Q: The target is a bacterial Nudix hydrolase domain-containing protein.

Target sequence: MVEPSYCPKCGAKTVWAIPAGDNRERPICEACEFVHYVNPSTVVGAVCVFEDKFVLCKRAIEPRTGYWTIPAGFLELRETAVAGAIRETLEEANAKIQIRALLAVYSIPFISQTQILFLADLLDPNISAGEESLEVGLFRWEDIPWDELAFPTVQWSLEHARKTLADPSLPPDFNSREPEPF

Starting minibinder: RRYERYVSKKNTMTLFNKMFDRVEYLFDKKGMSLDEALKKVKEDYKKLLKEEYGFSDEDVEEFWKDFLDFKHNV

Folding the sequences together gives this model.
């Protein structure tokens, strides 16, 4: 997370202080009193399903180049979470989807990240790698490369998607797991 | 990866998931700063990696770098 040193509004230096009516230190412009609120990043994406198969993308970019993930990326300004998930699947896999449900909201405070993930129907199995993917594929559950997944949230979302496909009344998932002992 | 000669991909994923959960626990439940939580998890797992898998210090650093990427989640 990048801390602002100078005001984007007027160019003067910022200092860390507690704004009036607030309980947290934030960067405040010394000149124009502009308050710099720094917020978590929002990631959007989808577990996309076509007949018992799941869309995975092999990453072409860092981090975790060469590992498998679901299509996902940062939510853009002036974009709904649904629109962002659709855009990311098109960009990464040339995949056309229809959103079926909210699948999960994963909050990960130590990296200042919130993920909003959907369960989606892949409309056309003719998919191909976008610029950020080395490879894309449709995987049966038993063929998912669990040991080559890029991130923990990929496994969490795939497992919950499988359960939700079997029981559509299941609520969206979130971070409720107990830590395992060391 | 050089450390892969000592630990399978499956065991690496198991370790990475445990390390991720431990960082989250230390940060969320124990109120450690991120730097403190990461330092503690690195030191605890360095001992385990060296004693149980025979890692050198270089292997530990390579493994830790890959974990930092794994925790990035995007």
């Amino acid at each position: 997370m990048v801390e602002p040193s100078y005001c984007p509004k007027c160019g003067a230096k910022t200092v860390w202080a507690i704004p009036a009516g607030d309980n947290r230190e934030r960067p405040i412009c010394e000149a124009c009193e502009f308050v710099h609120y720094v917020n978590p990043s929002t990631v959007v994406g989808a577990v996309c399903v076509f007949e018992d198969k799941f869309v995975l993308c092999k990453r072409a970019i860092e981090p975790r180049t060469g590992y498998w993930t679901i299509p996902a990326g940062f939510l853009e300004l002036r974009e709904t979470a649904v629109a962002g998930a659709i855009r990311e699947t098109l960009e990464e896999a040339n995949a056309k989807i229809q959103i079926r449900a909210l699948l999960a909201v994963y909050s990960i405070p130590f990296i200042s990240q919130t993920q909003i993930l959907f369960l989606a129907d892949l409309l056309d199995p003719n998919i191909s790698a976008g610029e950020e993917s080395l490879e894309v594929g449709l995987f049966r559950w038993e063929d998912i490369p669990w040991d080559e997944l890029a991130f923990p949230t990929v496994q969490w979302s795939l497992e919950h998607a499988r359960k939700t496909l079997a029981d559509p009344s299941l609520p969206p998932d979130f971070n409720s797991r107990e830590p395992e002992p060391f | 990866r050089r450390y892969e000669r000592y630990v399978s991909k499956k065991n690496t994923m198991t370790l990475f998931n445990k390390m991720f959960d431990r960082v989250e626990y230390l940060f969320d439940k124990k109120g450690m700063s991120l730097d403190e939580a990461l330092k503690k998890v690195k030191e605890d797992y360095k001992k385990l990696l060296k004693e149980e898998y025979g890692f050198s210090d270089e292997d530990v650093e390579e493994f830790w770098k890959d974990f930092l990427d794994f925790k990035h989640n995007v």

A: All structures and outcomes here are computed predictions, and none has been measured in an experiment.

Q: What happens with H to M at position 72, in the binder's C-terminal tail?

A: It is predicted to improve binding. Like the histidine, M72 rests against the target's P63 and hydrogen bonds through its backbone to Q113. The binder's neighbouring N73 gains contact with the target's F151, so the flexible, nonpolar methionine may help the tail settle. This mutant becomes the working design.

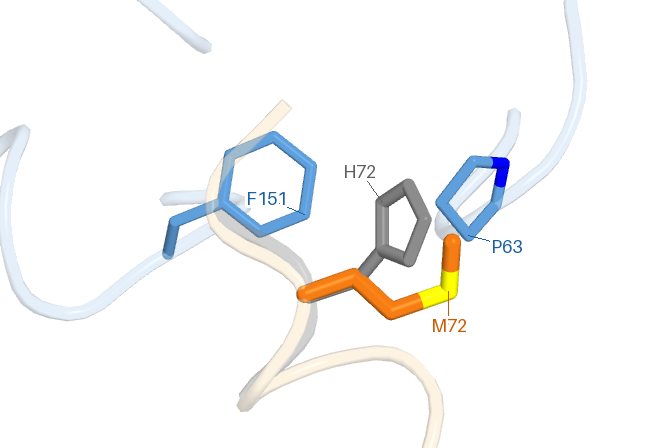
H to M at position 72 near the target's P63 and F151, with the old side chain gray, the new one orange and target residues blue. Here and below, any dashes link polar atoms that lie close in one sampled model; some don't hold up in repeat predictions, and the text doesn't count them.

Q: And N to F at position 73, next door?

A: That mutant comes out far behind in the prediction. N73 hydrogen bonds to the target's T153 and, through its backbone, to Q115. Phenylalanine adds contact with I111 and Q113 but loses those bonds, and its backbone pairs with Q113 instead. The binder's M72 also loses its hold on P63 and Q113. In this arrangement of the tail, the polar anchoring seems worth more than the added surface. N73 stays.

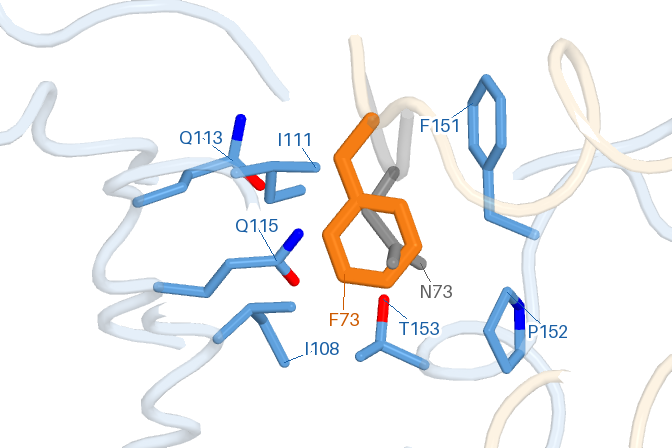
N to F at position 73, with the target's I108, I111, Q113, Q115, F151, P152 and T153.

Q: What about K to G at position 71, at the end of helix 4?

A: It is predicted to impair binding severely. K71 lies against the target's F110, whereas glycine only grazes I108. The binder's E24 and D28 lose contact with the target's F110 and P109 respectively, and N73 loses its bond to the T153 backbone. Removing the side chain and freeing the backbone may loosen this region as it is currently built. The edit is not kept.

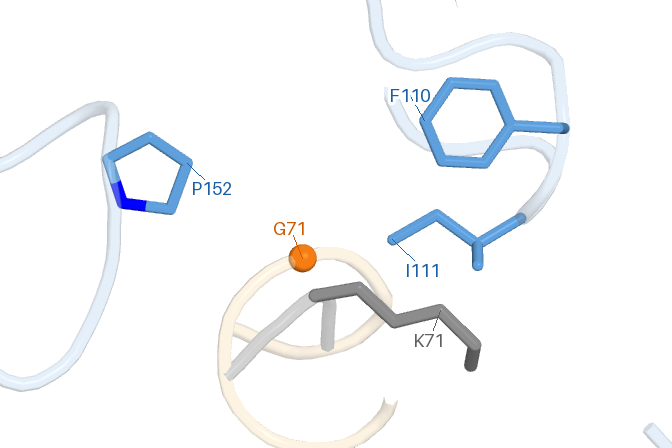
K to G at position 71, with the target's F110, I111 and P152.

Q: How does a mutant fare with D to E at position 21, Y to F at position 25 and D to Q at position 69?

A: The prediction puts it far behind. In the working design, D21 forms a salt bridge with the target's R177, Y25 lies on P179, and D69 sits against P63 and R64, near the like-charged E62. The edits look mild, but the mutant cannot be placed reliably on the target. There are no new contacts to interpret, and no single edit can be blamed.

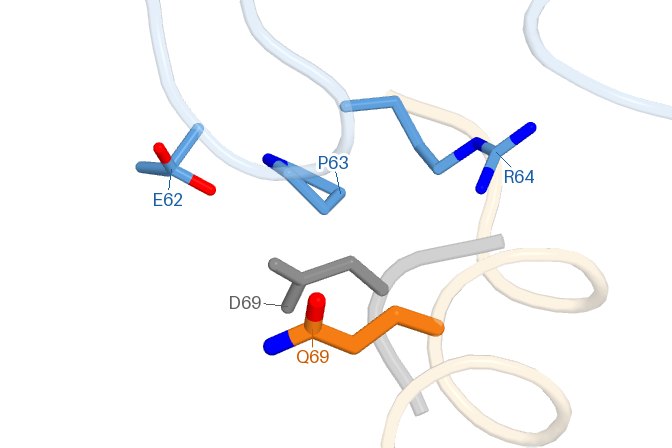
D to Q at position 69, with the target's E62, P63 and R64.

Q: Suppose F to Y at position 20 and D to L at position 21 are combined with K to G at position 71?

A: Together they are predicted to improve binding. Y20 keeps the old ring's contacts with the target's F110, P152 and W156, though not I108. L21 gives up the salt bridge to R177 but lies against it and P179, which suits a nonpolar side chain. G71 has no lasting target contact. Elsewhere, the binder's K18 gains a salt bridge with the target's E180, while V23, E24 and D28 lose contacts around its P109 and F110.

Since glycine fared badly alone, the edits at 20 and 21 appear to make the difference, though their shares cannot be separated. All three enter the working design.

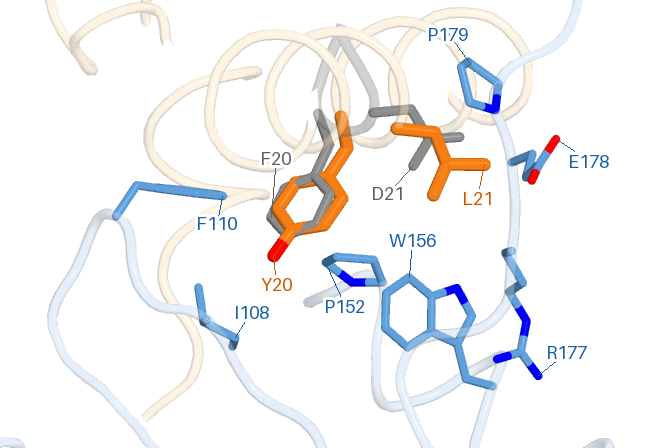
F to Y at position 20 and D to L at position 21, with the target's I108, F110, P152, W156 and R177 to P179.

Q: What does D to E at position 66, in helix 4, do?

A: It comes out behind in the prediction. D66 only brushes the target's R64, and the longer glutamate reaches it to form a salt bridge. Around the target's F110, the binder's V23 and L38 gain contact while F27 loses it. These changes do not clearly explain the result, but a new salt bridge is evidently no guarantee of a gain. D66 stays.

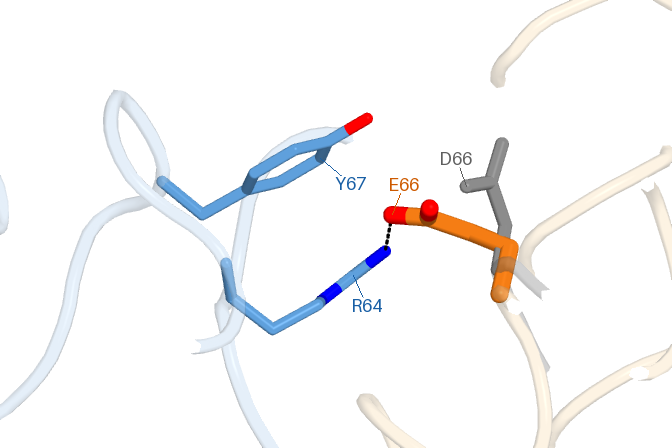
D to E at position 66, with the target's R64 and Y67.

Q: And Y to P at position 45, in helix 3?

A: Binding is predicted to be heavily impaired. Y45 rests against the target's terminal F182, and proline makes no stable contact. The binder's K18 and M19 meet F182 instead, and K18 loses its salt bridge to E180. Proline removes an aromatic partner and lacks the backbone NH that a helix needs, so both effects probably count. Y45 is retained.

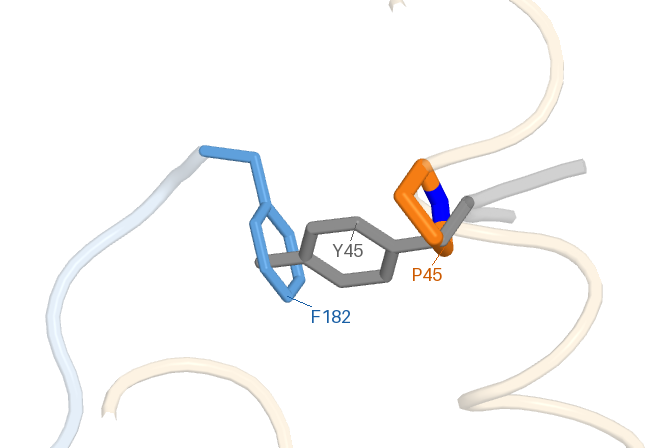
Y to P at position 45, with the target's F182.

Q: What of R to K at position 22, L to F at position 34 and V to A at position 74?

A: This combination is predicted to impair binding. Position 22 stays at the fringe of the target's P179. F34 adds the target's P109 to leucine's contact with F110, while the shortened residue 74 trades the target's F74 for P63. The binder's L21 and V23 gain contacts, but K18 loses its bridge to E180 and F27 comes off F110. The larger F34 may crowd F27, although no edit is isolated here. None is kept.

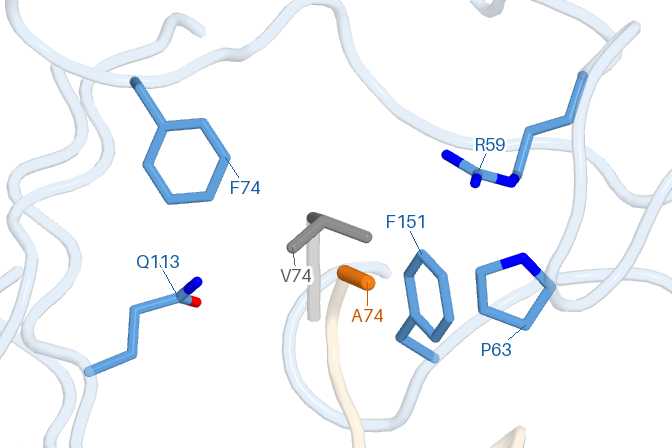
V to A at position 74, with the target's R59, P63, F74, Q113 and F151.

Q: How about K to I at position 10, in helix 2?

A: In the prediction it falls far behind. K10 lies against the target's D147, while isoleucine finds no regular partner, and the binder's K9 loses its salt bridge with E148. New contacts from the binder's N17 to Q155 and L21 to W156 apparently do not compensate. A long, positive side chain likely suits this acidic loop better than a branched, nonpolar one. K10 stays.

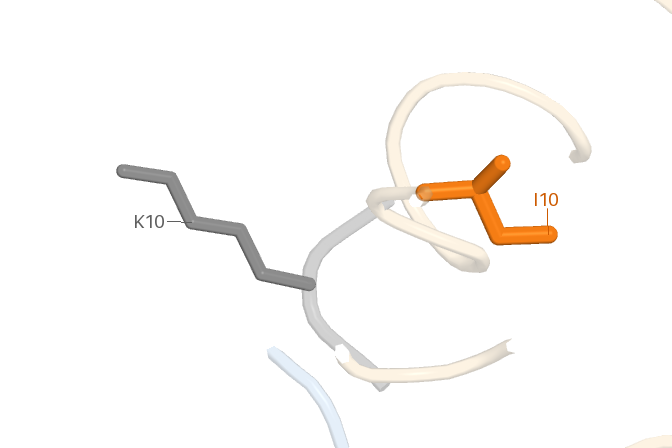
K to I at position 10, with the old binder overlaid on the new pose and no target residue near enough to draw.

Q: What follows from Y to V at position 20, L to F at position 48 and D to P at position 69?

A: They are predicted to impair binding greatly. V20 keeps the target's P152 but no longer reaches F110 or W156. F48 makes fuller contact with the target's F182 than leucine does. P69 removes the like charge near E62 and keeps R64, but loses P63. The binder's K9 also loses its bridge to E148. The missing ring at 20 and a proline in helix 4 are both plausible causes, and the working design is unchanged.

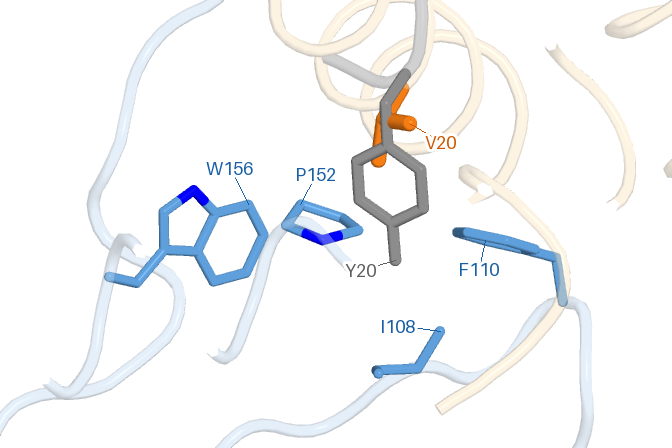
Y to V at position 20, with the target's I108, F110, P152 and W156.

Q: And K to L at position 9, E to R at position 24 and Y to Q at position 25?

A: This mutant trails far behind in the prediction. The edits replace the side chain that forms a salt bridge with the target's E148, the one that hydrogen bonds to N175 and the ring that lies on P179. No trustworthy bound arrangement emerges, so which loss matters most is unknown. All three edits are dropped.

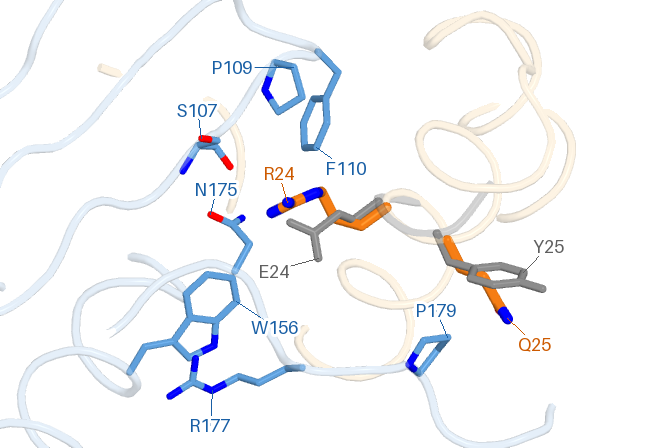
E to R at position 24 and Y to Q at position 25, overlaid on the earlier design's pose, with target residues including N175, R177 and P179.

Q: What about L to M at position 34, F to E at position 70 and N to M at position 73?

A: The set is predicted to impair binding sharply. In the working design, L34 touches the target's F110, F70 nestles against R64, A150, F151 and P152, and N73 by now only skims I111 and F151. The mutant's placement is too uncertain to give new contacts. Putting a charge into the largely nonpolar site of F70 is a likely cause, but it is not tested alone. Nothing carries forward.

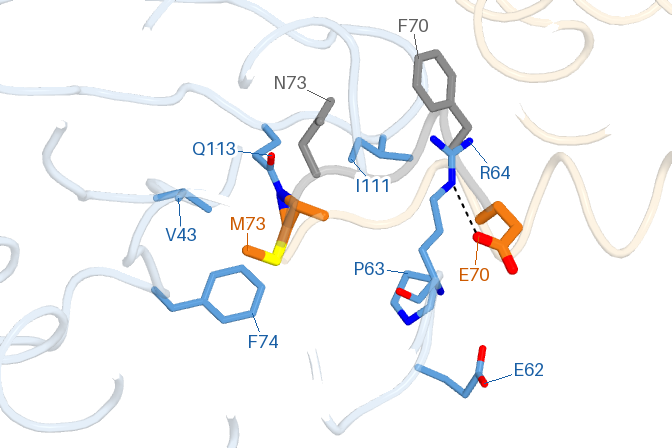
N to M at position 73 and F to E at position 70, with target residues including E62, P63, R64, I111 and Q113.

Q: What if Y to F at position 20 and L to D at position 21 come with M to S at position 72?

A: The mutant ends up far behind in the prediction. F20 regains the target's I108, and D21 restores the salt bridge to R177. S72 forms a backbone hydrogen bond with Q113, where methionine only brushes I111. The binder's K18, however, loses its bridge to E180. This resembles the earlier mutant with G71 beside F20 and D21, and it supports keeping Y20 and L21, although serine may also contribute to the loss.

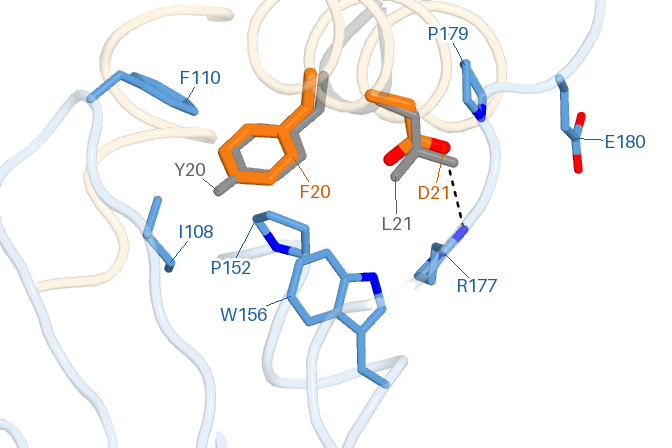
Y to F at position 20 and L to D at position 21, with the target's I108, F110, P152, W156, R177, P179 and E180.

Q: And Y to E at position 25, by itself?

A: It is predicted to impair binding by a wide margin. Glutamate still touches the target's P179, but the binder shifts. Its M13 moves from the target's D147 to F151 and P152, its N17 hydrogen bonds to W156, and the salt bridges from K9 and K18 both disappear. The target's P179 lies between E178 and E180, so an added negative charge may be repelled there. Y25 stays.

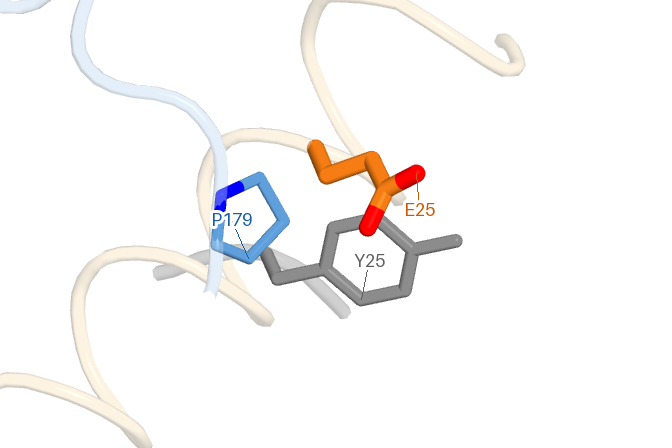
Y to E at position 25, with the target's P179.

Q: How does N to F at position 73 fare in the current working design?

A: Here it comes out ahead in the prediction. N73 has only glancing contact with the target's I111 and F151, whereas F73 settles against F110. The binder's M72 gains I108 and F151, and L21 gains E178. Earlier, this edit cost hydrogen bonds to T153 and Q115. Those are already absent from this design, so the ring probably adds nonpolar contact with little to lose. The edit is kept.

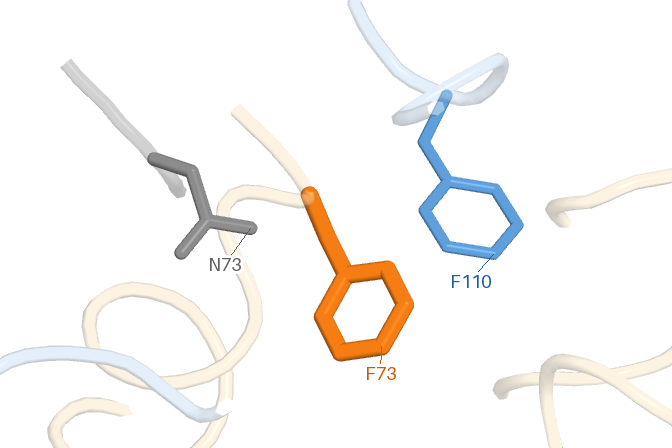
N to F at position 73, with the old binder overlaid on the new pose and the target's F110.

Q: Which design is best overall?

A: The one carrying Y20, L21, G71, M72 and F73. It comes out far ahead of the start in the prediction, with a confidently modelled interface.

Final sequence: RRYERYVSKKNTMTLFNKMYLRVEYLFDKKGMSLDEALKKVKEDYKKLLKEEYGFSDEDVEEFWKDFLDFGMFV

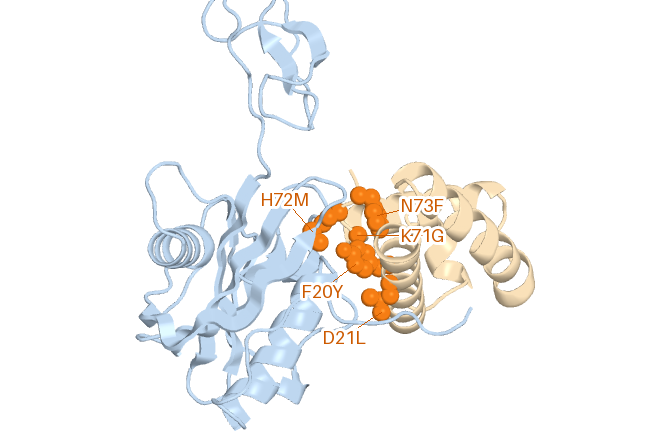
The whole final complex, with the target pale blue, the binder pale orange and side chains that differ from the start as orange spheres.

Q: What does this target want from a binder?

A: The predictions favor nonpolar cover around the target's F110, F151 and P152, supplied by the binder's Y20, F27, L34, F70, M72 and F73. Near the target's C-terminus, they favor L21 (as tested with Y20) and Y25 against P179, and an aromatic ring at 45 against F182. Lysines at 9, 10 and 18 face the acidic E148, D147 and E180, and the binder's E24 hydrogen bonds to N175.

They disfavor a negative charge at 25, proline at 45, isoleucine at 10 and lengthening D66 to reach the target's R64. Less certainly, they argue against losing the rings at 20 and 70. The binder's C-terminal end depends on context: G71 is tolerated alongside Y20 and L21, and F73 is favored once the asparagine it replaces no longer anchors the tail with hydrogen bonds.